User: The target is a bacterial nuclear transport factor 2 family protein: MRRFFREGAVVNWPNTNESFTVEEFIRANCEYPGNWAGEIERVERLGELIITAVRVFPRGGGASFHSVSFIRLDGDMISSVDEYWGDDGQPPEWRRALSLGRELVPAGEDPERGG

The starting binder is a nanobody: EVQLLESGGGEVQPGGSLRLSCAASGFTVSDYAMSWYRQAPGKQREWVSTIYTSGTTEYAESVKGRFTISRDNAKNTLYLQMSSLRAEDTAVYYCAASDNRYLNLFAAVFGEPDYWGQGTLVTVKP

This is the structural model for those sequences.
């Protein structure tokens, strides 16, 4: 994992107002309890910016999260990451009571050709 | 033991079509980011296409609109449907897989797969 990051790269979690060195980011993820998997739902590549959307979930079941990461490159290596987190869950009752919207169709069940 | 076995390569005329297959064992294809790469004679291996665990697909610009990646989870097999083939598509095509551990997702996005097949040759005749 460290091999993708340039010297001095940082990983930021704006939700908690935290900034990590790469070593700290690796340590935080290794020390967090659980066996975590990620389902990449979207990748956008825009020059030296990569944006990912990932569903992060425990392999044994339990609460899951979605994250969106803004990955900035300096040449071939990551210079910074801004990573935003949201808990997965049900819509709140106030919004369900309004009967707005519909269930989201999973991206993998009706794929189209695309880039 | 993880194994990837490509098949379906061969000779084809320009404008023709081929479908490549990659039979996987030792893991479930839907749990991995599955990719195709190719290496033409005298060139570096280049990324062609990826299907992520979600089913989301990505293509290199040089093949977009001509190639389609797909998988059959019941057969545990990855496919590459190639159409409108050109001489520059001549290469050995490799199947590759990256596991879905959260800390491994950077490897998947940056094109460093965990497992590789042995390759299948596609030749587009002049």
């Amino acid at each position: 994992m460290r091999r993708f990051f340039r010297e001095g790269a940082v990983v930021n979690w704006p939700n908690t107002n935290e900034s990590f060195t790469v070593e700290e980011f690796i340590r935080a993820n290794c020390e967090y309890p659980g066996n975590w998997a990620g389902e990449i739902e979207r990748v956008e590549r825009l020059g030296e910016l990569i944006i990912t959307a990932v569903r992060v979930f425990p392999r044994g079941g339990g609460a899951s999260f979605h994250s969106v990461s803004f990955i900035r490159l300096d040449g071939d290596m990551i210079s910074s990451v801004d990573e935003y987190w949201g808990d997965d869950g049900q819509p709140p009752e106030w919004r369900r009571a309004l009967s707005l919207g519909r269930e989201l169709v999973p991206a993998g069940e009706d794929p189209e050709r695309g880039g | 033991e993880v194994q990837l076995l490509e098949s379906g390569g061969g000779e084809v005329q320009p404008g023709g079509s081929l479908r490549l297959s990659c039979a996987a064992s030792g893991f479930t294809v839907s749990d991995y980011a599955m990719s195709w790469y190719r290496q033409a004679p005298g060139k570096q291996r280049e990324w062609v296409s990826t299907i992520y665990t979600s089913g989301t697909t990505e293509y290199a610009e040089s093949v977009k609109g001509r190639f389609t990646i797909s998988r059959d989870n019941a057969k545990n097999t990855l496919y590459l449907q190639m159409s409108s083939l050109r001489a520059e598509d001549t290469a050995v095509y490799y199947c590759a897989a990256s596991d879905n551990r959260y800390l491994n997702l950077f490897a998947a996005v940056f094109g460093e797969p965990d497992y590789w097949g042995q390759g299948t040759l596609v030749t587009v005749k002049p």

Where do they meet?

Model: Every structure and binding outcome here comes from computational prediction, not measurement. Numbering runs sequentially along each chain, without an antibody scheme.

The binder's CDR2 loop lies along the target strand from E39 to R45. In CDR3, binder N100 and Y102 form backbone hydrogen bonds with target G38 and W36, while binder F106 and F110 meet a hydrophobic patch around the target's helical F4 and strand residue I78. Each candidate is compared with the parent sequence, meaning the best design so far.

User: What do S54T and L103V do together?

Model: This candidate scores below the parent sequence. Binder T54 keeps serine's contacts with target E39, E41 and the I40 backbone. In CDR3, the shorter V103 still reaches target M1 but loses N29. That may be the cost, though neither edit is tested alone.

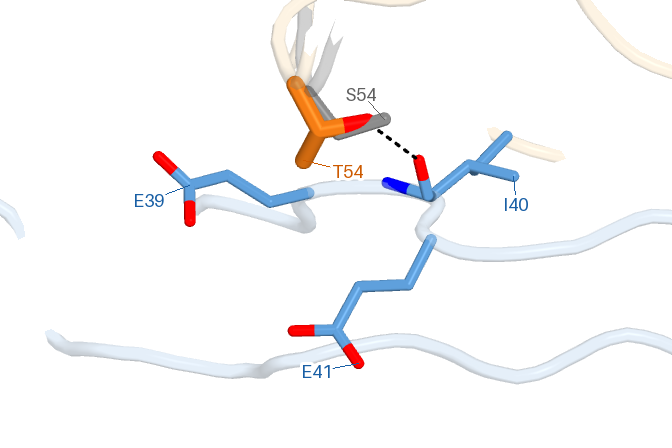
S54T beside target E39, I40 and E41, with the old side chain gray, the new one orange and target residues blue. Each close-up shows one of several predicted models, with close polar atoms joined by dashes; a bond that most other predictions lack is treated as absent in the text.

User: What about F106Y?

Model: It scores above the parent sequence and is carried forward. Tyrosine rests against target M1, F4, F5 and I78, just as phenylalanine does. It keeps an aromatic ring on this nonpolar patch and adds a hydroxyl, but the contacts don't explain the gain.

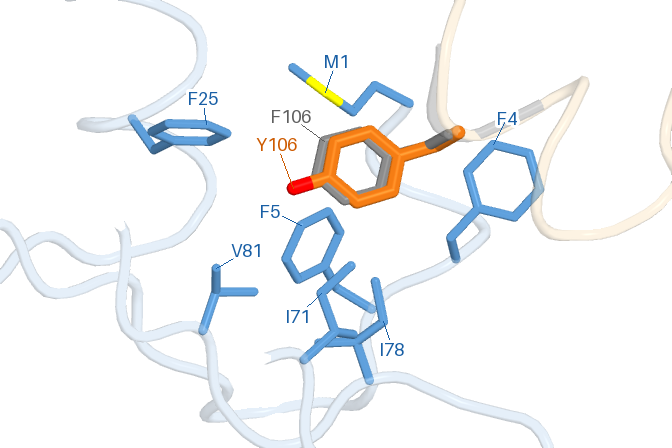
F106Y among target M1, F4, F5 and I78.

User: And T53M with E58Q, in CDR2?

Model: The pair scores far below the parent sequence, with no reliably placed complex. Before the edits, binder T53 only grazes the target, while E58 forms a salt bridge with target R45. Neutral glutamine cannot supply that charge, and methionine may crowd the strand, but both explanations are inferences.

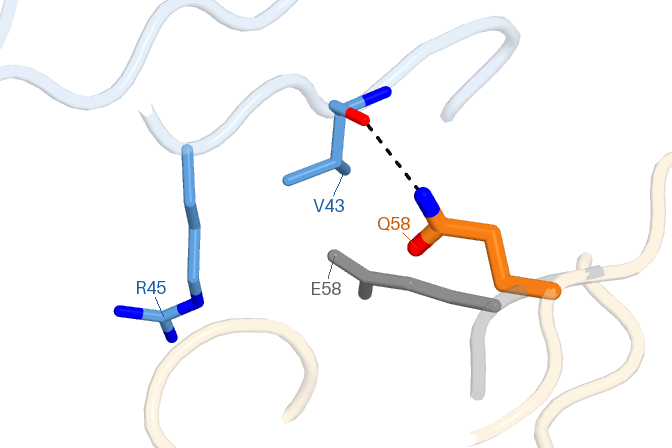
E58Q with target V43 and R45.

User: How does V109D fare in CDR3?

Model: Far below the parent sequence, and the binding arrangement becomes uncertain. Binder V109 touches target I50 and hydrogen-bonds through its backbone to R45. Aspartate probably puts a charge where a nonpolar side chain fits better, despite the nearby arginine.

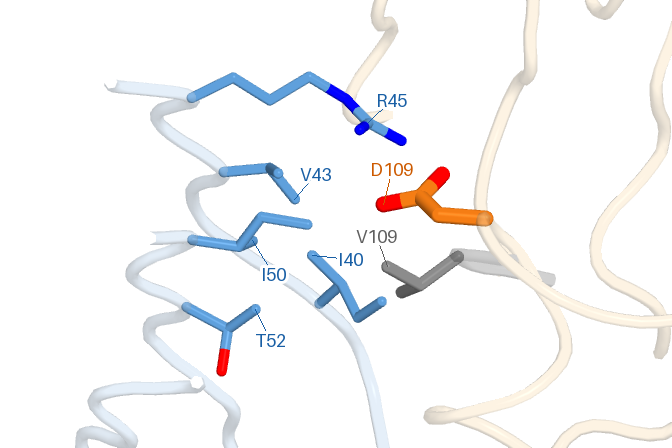
V109D near target R45 and I50.

User: What happens with T56L and R101S?

Model: Together they score above the parent sequence, and both are kept. Binder position 56 trades a hydrogen bond to the target E41 backbone for packing against R42. Binder 101 only brushes the target around R59, before and after. Leucine's packing or the removal of a positive charge near R59 could help, but their shares are unknown.

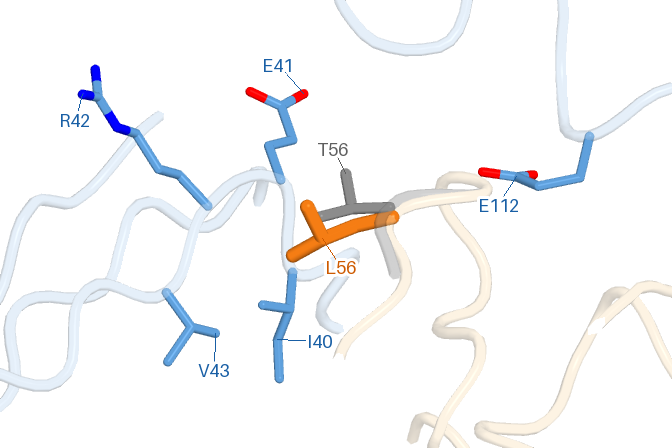
T56L alongside target E41, R42 and V43.

User: And T57Q plus N100D?

Model: This candidate scores about level with the parent sequence, which stays unchanged. Binder 57 has no lasting target contact either way. D100 retains the backbone pairing with target G38 and turns a hydrogen bond to R59 into a salt bridge, with no evident net benefit for the pair.

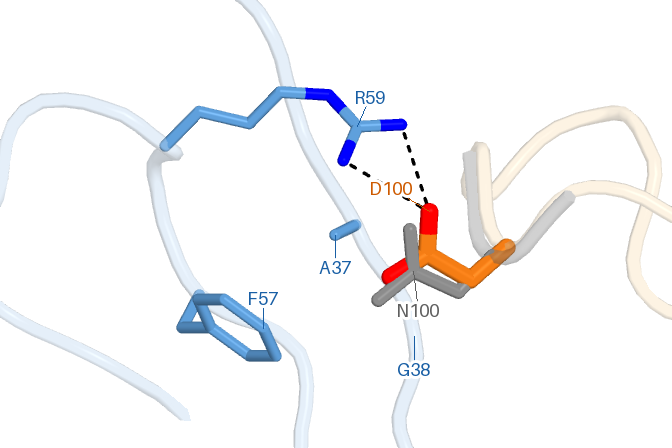
N100D near target G38 and R59.

User: What about Y102M with Y106R?

Model: They score far below the parent sequence. Binder M102 loses target N29, W85 and the backbone bond to W36. R106 leaves the hydrophobic patch for a hydrogen bond to target S69 and a salt bridge with E83, and neighboring contacts shift too. The new polar links apparently don't make up for what is lost.

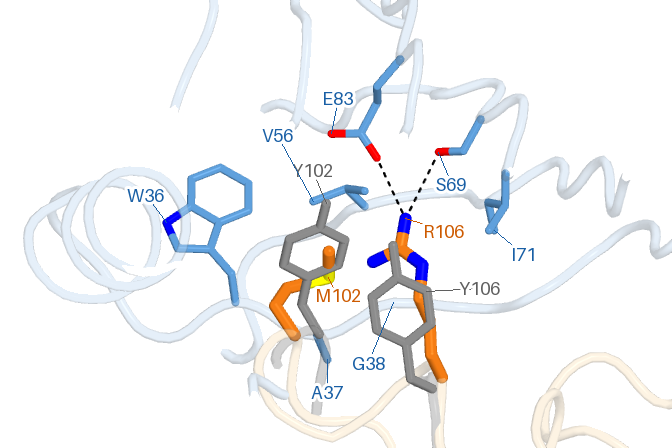
Y102M and Y106R with target W36, V56, S69 and E83.

User: How do S101D and Y106D compare?

Model: The result is below the parent sequence. Binder D101 stays peripheral, while D106 holds on to target F4 but loses M1, F5 and I78. A short, charged side chain seems poorly suited to that patch, although S101D may contribute.

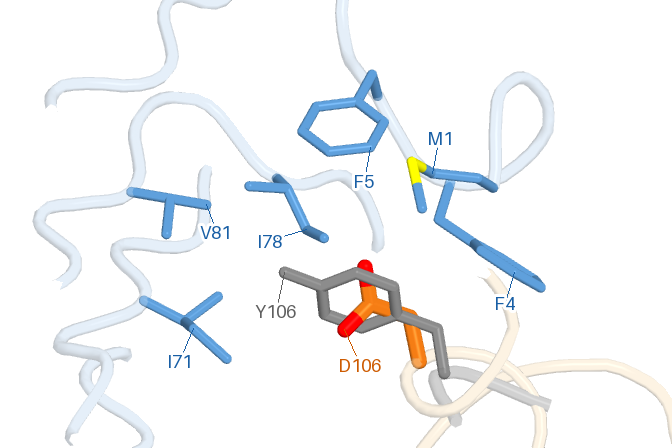
Y106D among target M1, F4, F5 and I78.

User: And S101Q with Y102F?

Model: These score below the parent sequence. Binder Q101 remains marginal, and F102 keeps its backbone bond to target W36 but loses N29 and A37. Elsewhere, binder D99 gains a salt bridge with target R59. The contacts don't single out a cause.

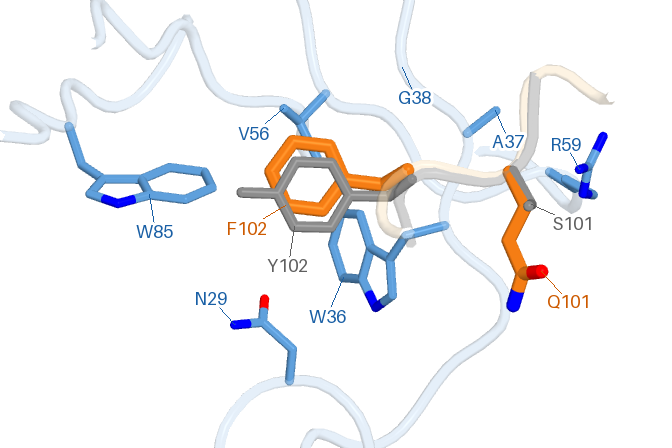
Y102F and S101Q near target N29, W36, R59 and W85.

User: What does Y102M do alongside A107Y?

Model: That combination lands far below the parent sequence. Binder M102 keeps the backbone pairing but gives up target N29, A37 and W85. Binder Y107 presses against target R3 and F4, which alanine only skims, and binder Y106 loses target F5. The added bulk might displace the loop, but either edit could be responsible.

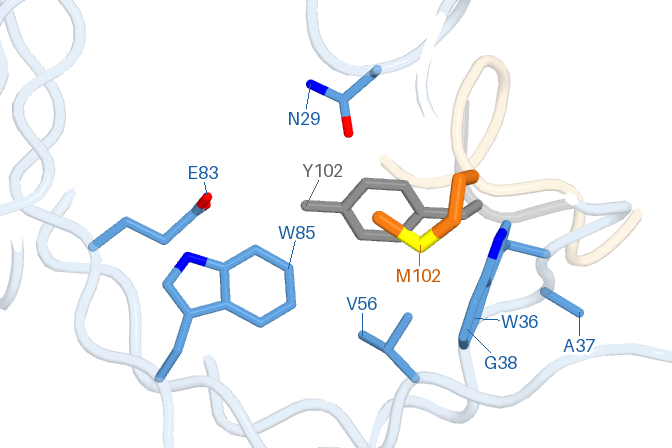
Y102M with target N29, W36, V56 and W85.

User: What about Y106T alone?

Model: It scores below the parent sequence. Of tyrosine's target partners, threonine reaches only F4. With no accompanying edit, this suggests that the large ring is useful for spanning the hydrophobic surface.

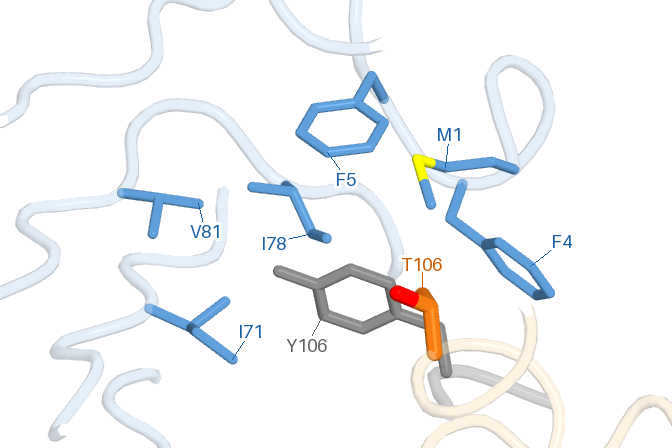
Y106T beside target M1, F4, F5 and I78.

User: And T53G with S54F?

Model: The candidate falls below the parent sequence. Binder F54 adds contacts with target P106, A107 and G108 but lacks serine's hydrogen bond to the I40 backbone, while G53 hardly meets the target. The missing bond or glycine's flexibility may outweigh the extra packing.

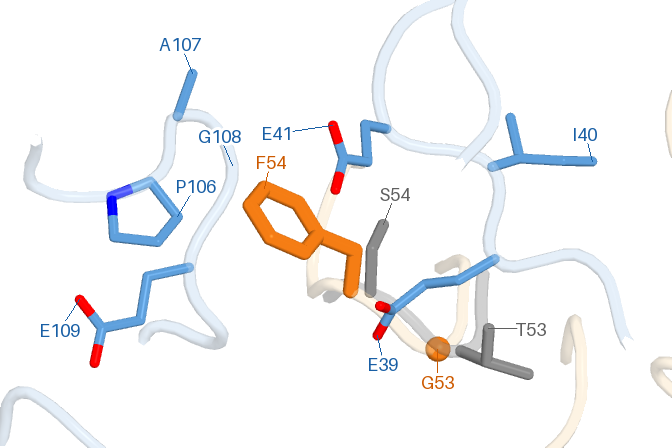
S54F and T53G with target E39 to E41 and P106 to G108.

User: How does L105F do in CDR3?

Model: It comes in below the parent sequence. Phenylalanine keeps target I40 and V54 and exchanges G38 for T52, while binder Y102 picks up target G38 and V54. The rigid ring may fit these strands less comfortably than leucine does.

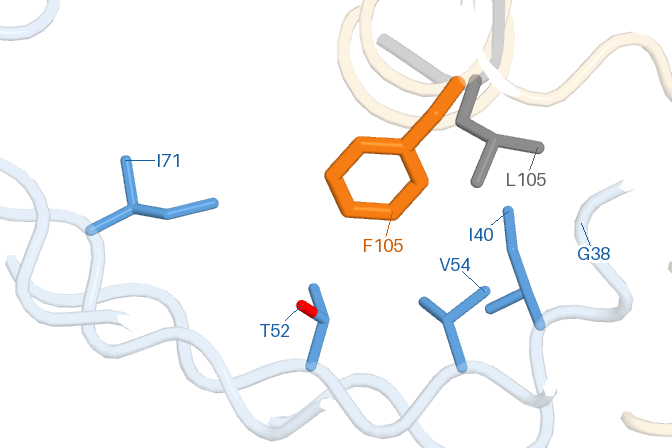
L105F among target G38, I40, T52 and V54.

User: What about Y102S?

Model: It scores roughly even with the parent sequence and isn't adopted. Serine loses target N29, A37, V56 and W85, yet keeps the backbone pairing with W36 and adds a hydrogen bond to that backbone. This may offset the lost packing, so ring loss alone is a doubtful explanation for the Y102M candidates.

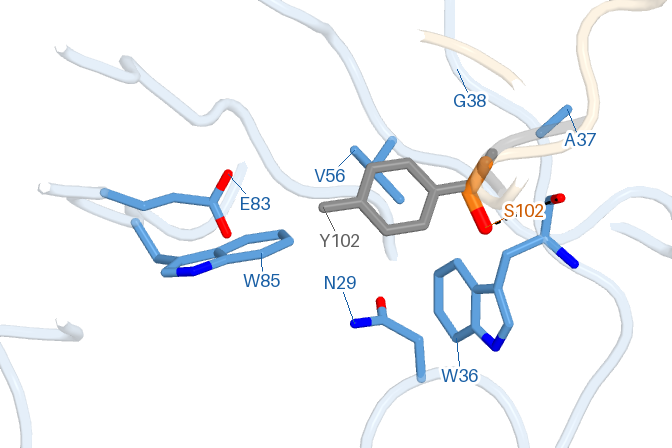
Y102S near target W36, A37, V56 and W85.

User: And L103T with L105M?

Model: The pair scores above the parent sequence, and both are carried forward. Binder T103 keeps target M1 and loses N29, while M105 keeps G38 and V54 and releases I40. Binder Y106 moves away from target M1, F4 and F5 to lie against I40 and T52, hydrogen-bonding to T52. Flexible methionine may make room for that shift, though neither edit is isolated. Losing N29, as also happens with L103V, is evidently tolerable here.

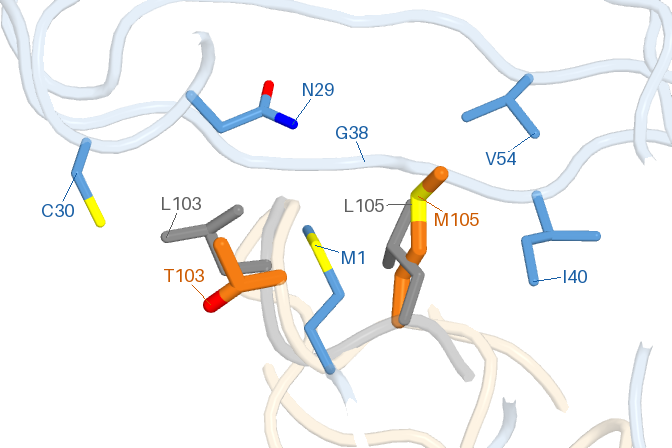
L105M and L103T with target M1, N29, G38, I40 and V54.

User: Which design ranks highest overall?

Model: The one carrying T56L, R101S, L103T, L105M and F106Y, which scores far above the start and has a confidently predicted interface: EVQLLESGGGEVQPGGSLRLSCAASGFTVSDYAMSWYRQAPGKQREWVSTIYTSGLTEYAESVKGRFTISRDNAKNTLYLQMSSLRAEDTAVYYCAASDNSYTNMYAAVFGEPDYWGQGTLVTVKP

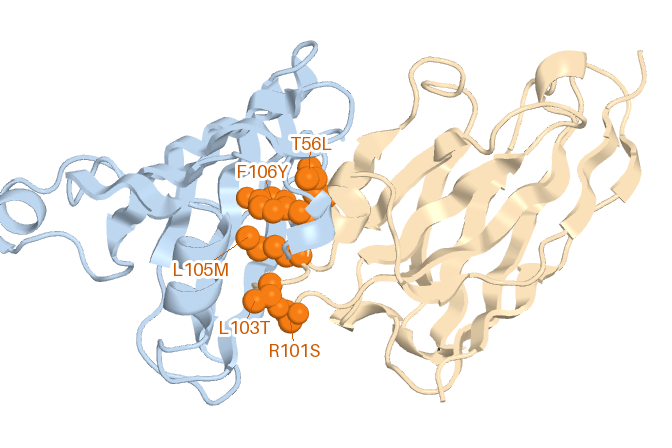
The whole final complex, with the target pale blue, the binder pale orange and side chains that differ from the start as orange spheres.

User: What does this target want from a binder?

Model: The predictions favor a hydrophobic CDR3 core bordered by polar links. Binder 106 does best as tyrosine, which offers both a ring for packing and a hydroxyl for target T52. Nonpolar V109 meets target I50, and aromatic F110 covers target F4, I50 and I78. Flexible M105 is favored together with T103, as is L56 together with small S101.

Binder 100 and 102 pair with the target backbone, and 102 accepts tyrosine or serine. Around them, the best design retains binder S54's hydrogen bond to target I40, and acidic E58 and E112 opposite target R45 and R3.

The predictions argue against aspartate at binder 109, threonine at 106 and phenylalanine at 105. On the weaker evidence of paired edits, they also discourage a charge at 106, methionine at 102, bulk at 53, 54 or 107, and neutralizing E58.